# Tuning a minibinder against protease production enhancer protein

The starting design is a 63-residue, three-helix minibinder modelled against protease production enhancer protein.

Target sequence: MKNVIKVVLVDDEILFRQGIKFMLDREEDFQVVFQASNGKELLDYLDNTDEQPDAILTDLKMPVLNGVETTKILHKKYPNTKIIALTSYDSHSFVANMIDVGAAAFVLKNAKPEELLYAIRQVADKGFYYNEKVLKILKEIELMKKNAKSELDAAFLSPREIEVLQLICEQKNTAQIAEILFISPRTVEGHRTNLLLKTESKNIAGLVVFAIQNRLALIDM

Starting binder: MSEKEKIIEEAYELHLNIAAKYPFGSKEFIKKQRKVVDRLLKAKVMEGYAEITKEFLDSLEKQ

Modelled complex:
Amino acid sequence: MKNVIKVVLVDDEILFRQGIKFMLDREEDFQVVFQASNGKELLDYLDNTDEQPDAILTDLKMPVLNGVETTKILHKKYPNTKIIALTSYDSHSFVANMIDVGAAAFVLKNAKPEELLYAIRQVADKGFYYNEKVLKILKEIELMKKNAKSELDAAFLSPREIEVLQLICEQKNTAQIAEILFISPRTVEGHRTNLLLKTESKNIAGLVVFAIQNRLALIDM
Amino acid sequence: MSEKEKIIEEAYELHLNIAAKYPFGSKEFIKKQRKVVDRLLKAKVMEGYAEITKEFLDSLEKQ
Repeated sequence: MKNVIKVVLVDDEILFRQGIKFMLDREEDFQVVFQASNGKELLDYLDNTDEQPDAILTDLKMPVLNGVETTKILHKKYPNTKIIALTSYDSHSFVANMIDVGAAAFVLKNAKPEELLYAIRQVADKGFYYNEKVLKILKEIELMKKNAKSELDAAFLSPREIEVLQLICEQKNTAQIAEILFISPRTVEGHRTNLLLKTESKNIAGLVVFAIQNRLALIDM
Repeated sequence: MSEKEKIIEEAYELHLNIAAKYPFGSKEFIKKQRKVVDRLLKAKVMEGYAEITKEFLDSLEKQ
């Protein structure tokens, strides 16, 4: 299995997009396989390619079809596609949009390049990356919903499913979870499938949000 | 909107305006984009991006 992470870059600002490509090209474990200036170009590429990228880096603010709307379409049409949002904004409104659109990570454009590289690697390996700031915002949203929340929503999960869910929130991949729980990777994937179905989540990022909202995630994730 | 977010948005718009006016990789494109990047470095905003982009612009100029 190749150790090269296939990345698509989506940003209408050519200097920023080329700067990111320049940065990724300096690393041995990345390959930029396509560049788009807007969501339409991205969707056209995905409709016509046999090769699914490991991660898509997209700006949220673009002409023609913006990144938020593009991510909504991707979530519906290509739900296994891992979206990393590059954003100038870190408010509650952007975290709420992340829940709705299924982004696997949020990285600020003001972040150090090392954080972007780390986020791409984590998303490719673990399915999501939420830094401490994003996690704080998610917890604040949960507290604002506290009076309407039902803890009974988690009672339908088996003890093993809860163990798997908690390890996912600790950013363990399938092989790590299998090793920790002394079960096969196939059994772990079965539990993940059941978690997605039972929680009505579409991807791993959705499972993590569910766990935080139901106080199933460990505090120091 | 925070001060850092305002600076980032302004730089983004400047990058777009320059790219709309000058061909990518032209001498004028590189010159004007370098000024925007140097202002980010001086203001200590997006420093990592600004440093890598400055190196990228240097590589374009060598072509």

The binder's third helix lies along a largely hydrophobic surface formed by target L15, F16, F22, M23 and P113. Its first helix meets a more polar patch around target D12, E13, K61 and Y89.

All structures and binding effects here are computational predictions that experiments would have to confirm. Each candidate is built from and compared with the parent, the best design so far.

## Y49K and T53S

Y49K with T53S ranks far worse. In the parent, binder Y49 rests against target F16 and binder T53 against target L15. The candidate has no reliable pose, perhaps because both mutations reduce nonpolar packing.

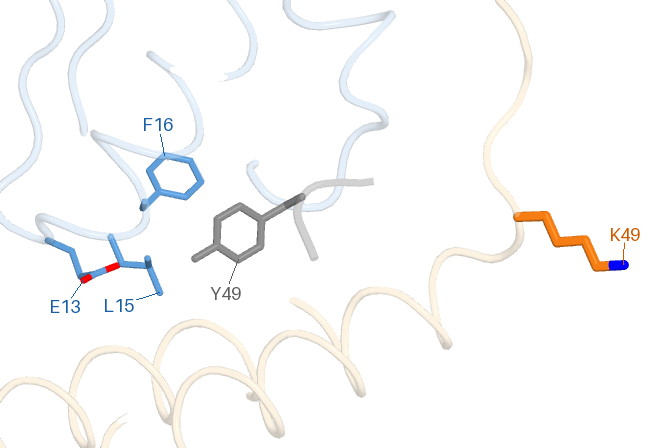
Y49K overlaid on the parent's pose, with the old side chain gray, the new one orange and target E13, L15 and F16 blue. These views use one predicted model apiece and draw its polar contacts as dashes; the text follows the consensus of the predictions, so the two can differ.

## E9F and L57I

Combining E9F and L57I ranks worse. Binder E9 forms a salt bridge with target K61 and a hydrogen bond to target Y89, while phenylalanine finds no lasting contact. Isoleucine still reaches target L15, making the lost polar interactions the likelier cause.

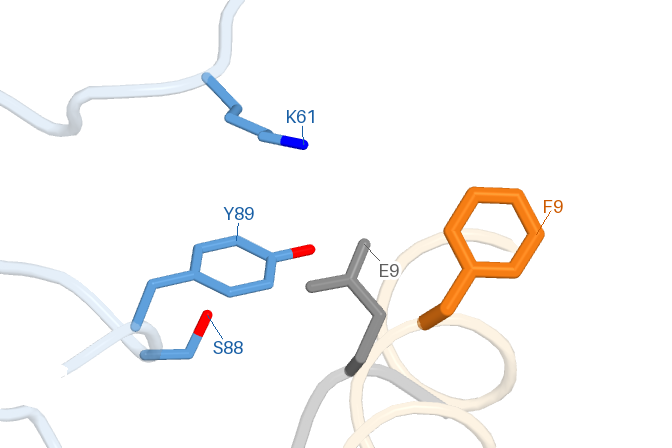
E9F beside target K61, S88 and Y89.

## Q33L and I52M

With Q33L and I52M, the design ranks far worse and cannot be placed confidently. The parent's Q33 touches target L15, and its I52 meets target M23 and P113. Both replacements are hydrophobic, so greasiness alone seems insufficient here.

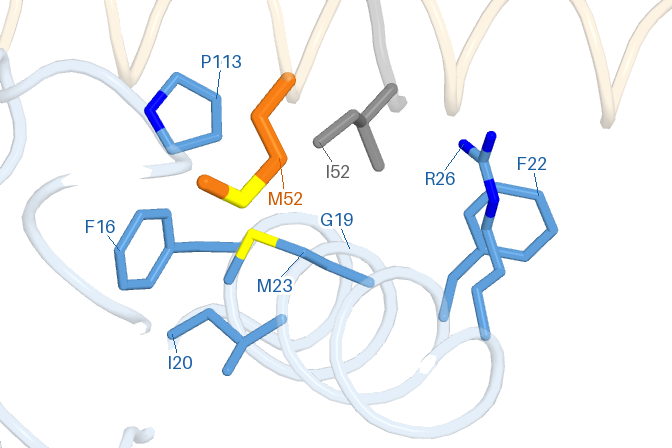
I52M among target F16, I20, M23 and P113.

## L16R and Y49K

L16R plus Y49K also ranks far worse. Binder L16 originally lies against target D12 and E13, and binder Y49 against target F16. Positive charges might seem suited to the nearby acids, yet no dependable pose emerges.

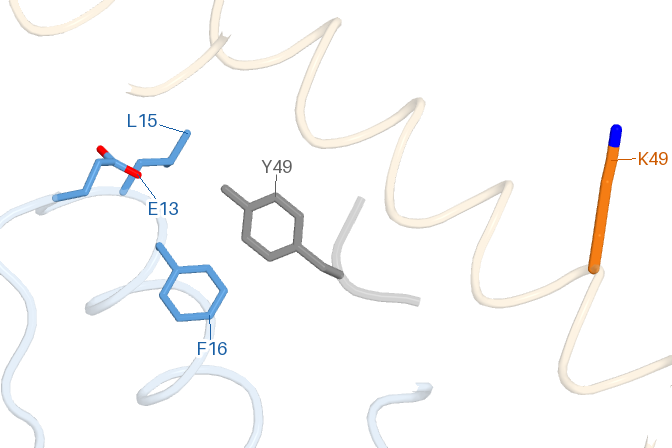
Y49K overlaid on the parent's pose near target E13, L15 and F16.

## F24Y and S59Y

The F24Y and S59Y candidate ranks better and becomes the parent. Binder residue 24 keeps its contacts with target I14 and Q18. Residue 59 still meets target F22, now with an aromatic ring that plausibly covers more of it. Binder Y49 also gains packing against target I20 and P113.

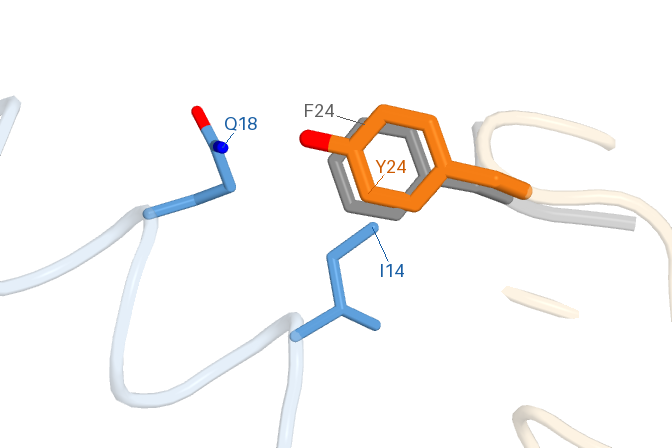
F24Y beside target I14 and Q18.

## E5R and L57Y

Together, E5R and L57Y rank far worse, leaving no trustworthy pose. Arginine should relieve repulsion between binder E5 and target D90, but tyrosine may be too bulky where binder L57 meets target L15. Either mutation could be responsible.

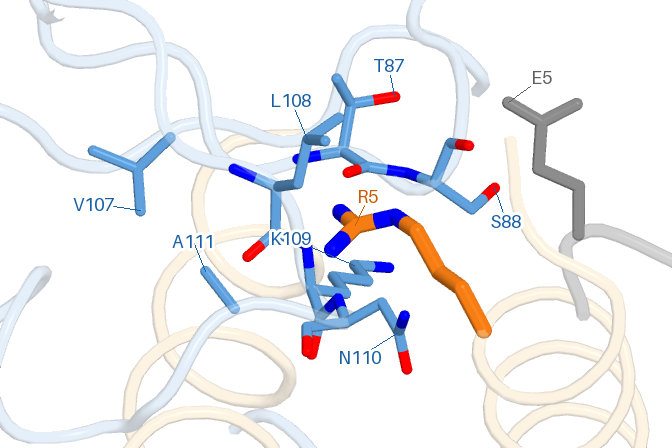
E5R overlaid on the parent's pose, with target S88, K109 and N110.

## E5M and L16M

E5M with L16M ranks about the same and is not kept. Binder M5 trades an unfavorable approach to target D90 for packing on S88, and binder M16 preserves leucine's contacts. Losses elsewhere, including binder Y12's hydrogen bond to target D11, may offset any benefit.

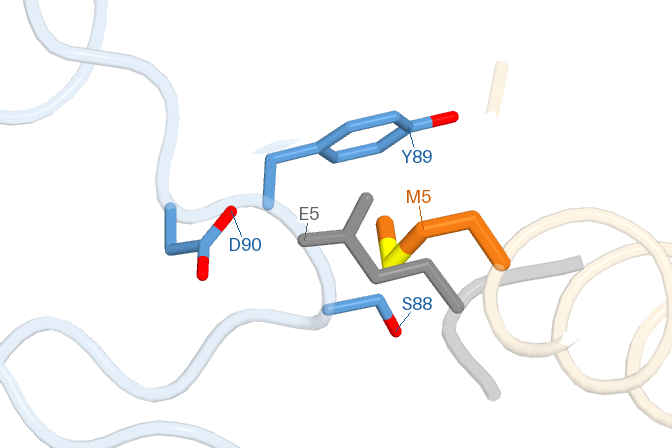
E5M near target S88, Y89 and D90.

## Y24Q and I52M

Pairing Y24Q with I52M ranks far worse. Glutamine only grazes target I14 and Q18, where tyrosine packs. Methionine shifts binder residue 52 from target M23 and P113 toward F16, G19 and I20, suggesting that its longer, flexible chain fits differently.

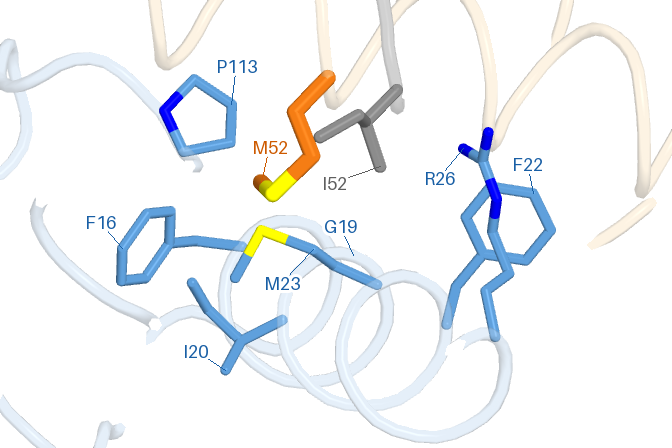
I52M with target F16, G19, I20, M23 and P113.

## E9W and Y12D

The candidate carrying E9W and Y12D ranks worse. Tryptophan hardly reaches target Y89, which the parent's E9 contacts. Aspartate forfeits binder Y12's hydrogen bonds to target D11 and D12 and its packing on E13, and is probably repelled by those acids.

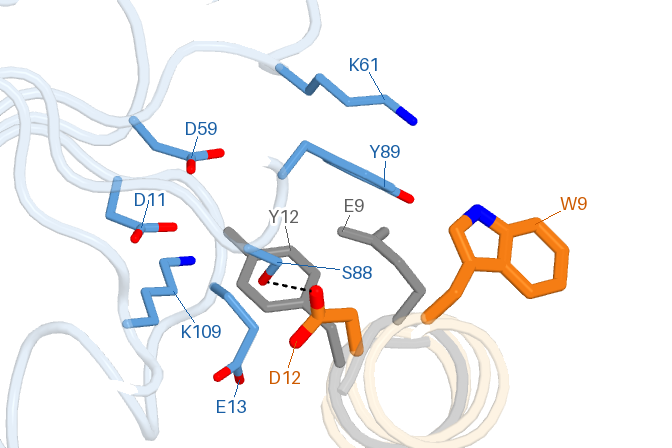
Y12D and E9W with target D11, E13, K61, S88 and Y89.

## Y12G and Q33I

Y12G alongside Q33I ranks far worse, with no convincing placement. Glycine removes the tyrosine that bonds to target D11 and D12 and may loosen the binder's first helix. Isoleucine meanwhile reshapes a side chain facing target L15.

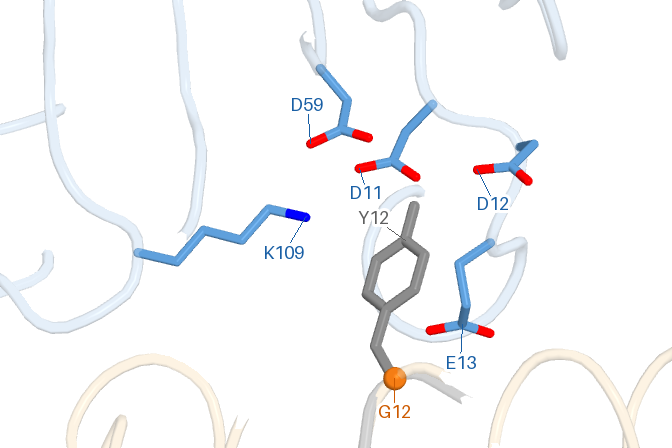
Y12G overlaid on the parent's pose near target D11, D12 and E13.

## T53K and F56V

T53K and F56V rank far worse, and the pose becomes uncertain. Both original residues touch target L15, with binder F56 also covering target Q18 and F22. Adding a charge while removing a ring probably suits this hydrophobic surface poorly.

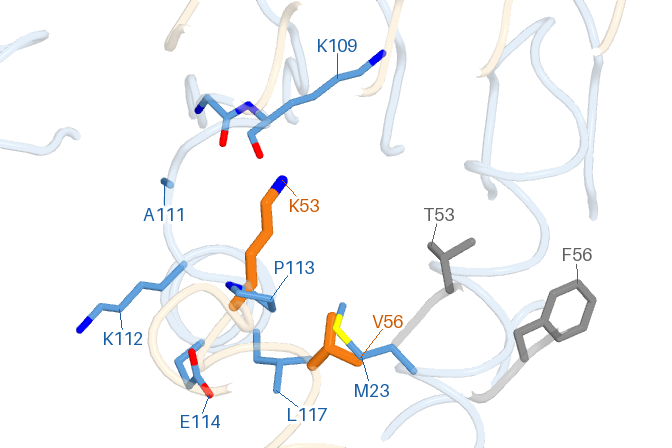
F56V and T53K overlaid on the parent's pose, with target M23, K109 and P113.

## Y24L and E51I

With Y24L and E51I, the candidate ranks far better and becomes the parent, retaining S59Y. Binder E51 has no stable target contact, whereas isoleucine packs against target P113. Leucine gives up tyrosine's packing and merely brushes target Q18.

Elsewhere, binder F29 reaches target L15, and binder G48 gains a backbone hydrogen bond with target K109. The added contacts may explain the gain, though neither mutation is tested alone.

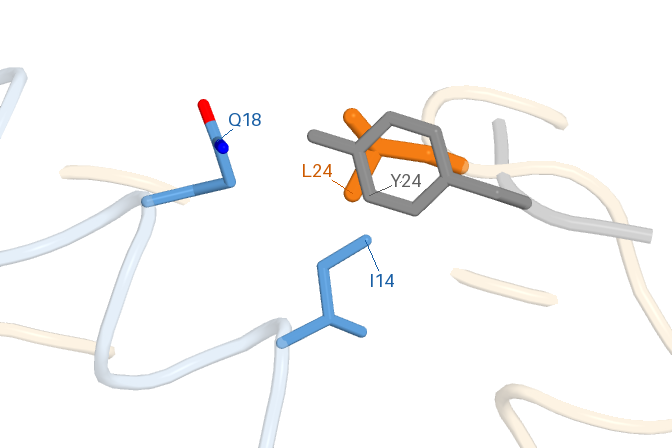
Y24L near target I14 and Q18.

## Q33I and E47Q

Q33I plus E47Q ranks far worse. Binder residue 33 still touches target L15, and residue 47 goes from a glancing contact to a backbone hydrogen bond with target N110. The cost may lie elsewhere: binder Y12 loses its hold on target D12, and binder L16 leaves target E13.

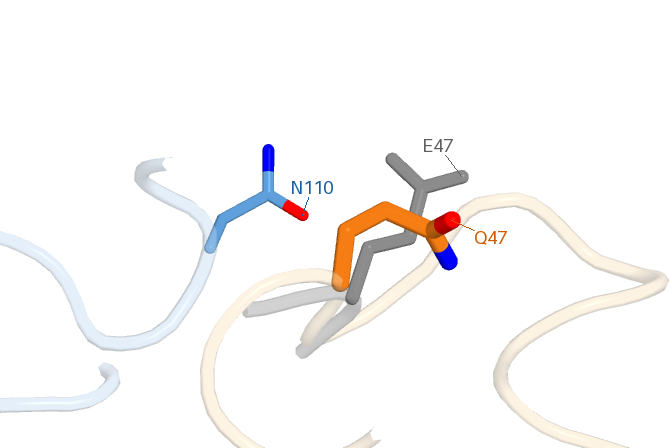
E47Q beside target N110.

## Y49K and I51K

Y49K with I51K ranks level with the parent, which stays. Binder K49 keeps tyrosine's contacts with target F16 and K109 and turns its hydrogen bond to target E13 into a salt bridge, possibly offset by repulsion from K109. Binder K51 still meets target P113, presumably through its hydrocarbon stem.

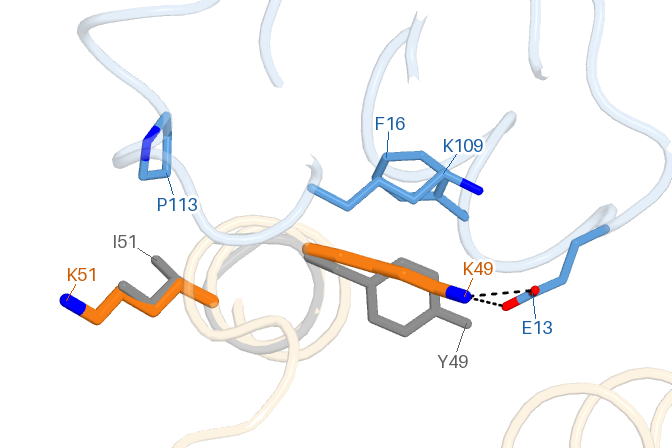
Y49K and I51K with target E13, F16, K109 and P113.

## H15T and F56H

H15T and F56H together rank far worse and yield no reliable pose. Threonine shortens a side chain resting on target E13. Histidine puts a smaller, more polar ring where binder F56 spans target L15, Q18, G19 and F22, which may disrupt packing.

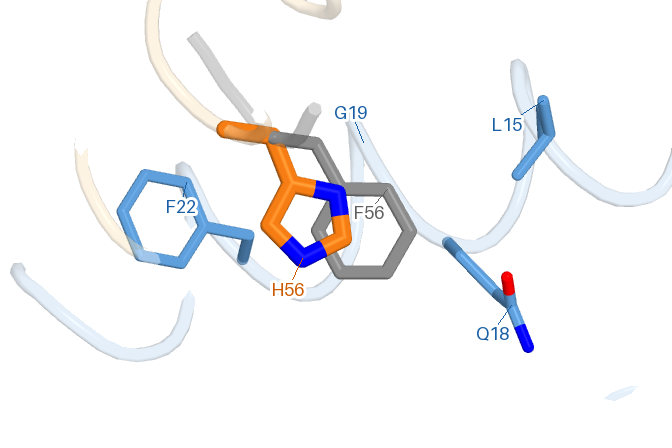
F56H beside target L15, Q18, G19 and F22.

## H15L and Y59D

The H15L and Y59D candidate ranks far worse, with its placement unresolved. Leucine removes histidine's polarity beside target E13, while aspartate replaces the ring on target F22 with a charge. Both look chemically mismatched.

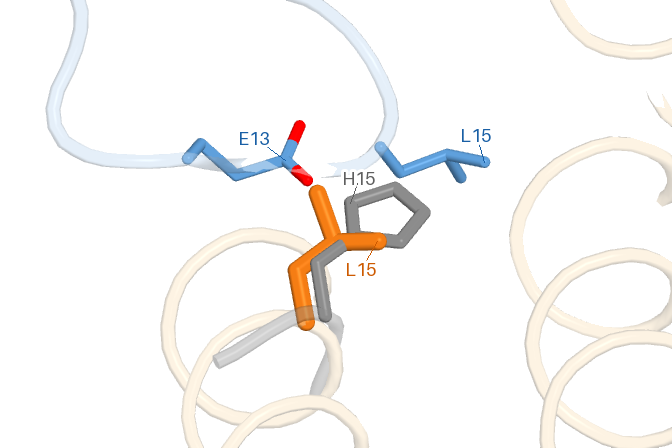
H15L overlaid on the parent's pose near target E13 and L15.

## Y49K and F56Y

Combining Y49K and F56Y ranks far worse, without a credible pose. The parent's Y49 engages target E13, F16 and K109, but lysine is tolerated there alongside I51K. Suspicion therefore falls on the added hydroxyl, which may not fit where binder F56 lies against target G19 and its neighbors.

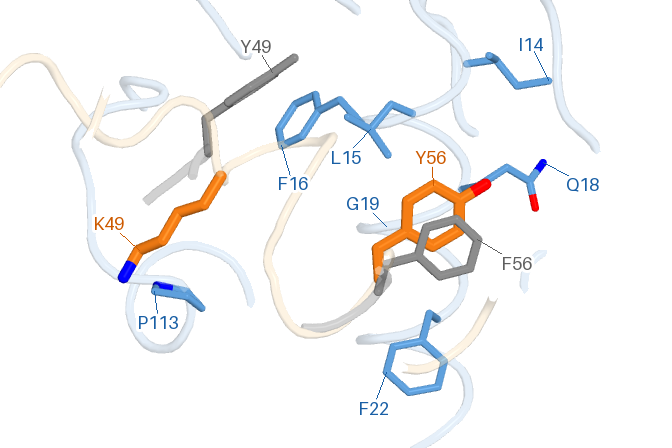
Y49K and F56Y overlaid on the parent's pose, with target L15, F16, G19 and F22.

## What the predictions favor

The best design carries F24L, E51I and S59Y relative to the start, ranks far better than it, and has a confidently predicted interface.

Final binder: MSEKEKIIEEAYELHLNIAAKYPLGSKEFIKKQRKVVDRLLKAKVMEGYAIITKEFLDYLEKQ

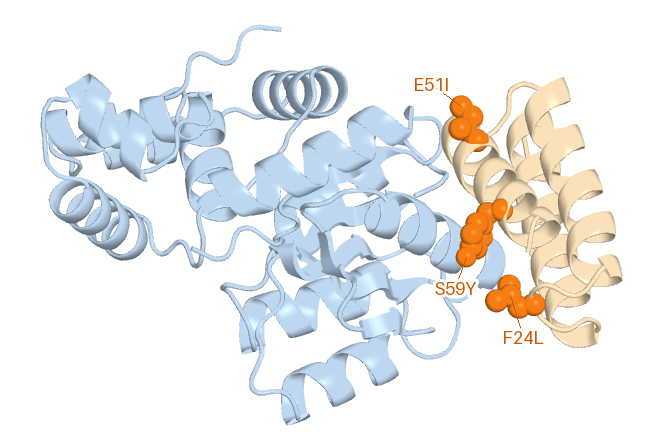
The final complex, with the target pale blue, the binder pale orange and side chains that differ from the start as orange spheres.

Because the mutations come in pairs, preferences at individual positions are inferences. The predictions favor a closely fitted third helix, with binder I52, T53, F56 and L57 covering the surface around target L15, F16 and G19, and an aromatic residue 59 on target F22. Binder position 51 appears to want a side chain that reaches target P113, as isoleucine and lysine both do. Binder position 49 takes tyrosine, or lysine in one pairing, while close packing at position 24 seems dispensable.

On the polar side, the predictions favor keeping binder E9 near target Y89, binder Y12 and H15 at the acidic patch, and the backbone hydrogen bonds to target K109 and N110. They argue against methionine at binder position 52, charges at 53 or 59, and replacing Y12, Q33 or F56, even when the substitute looks conservative.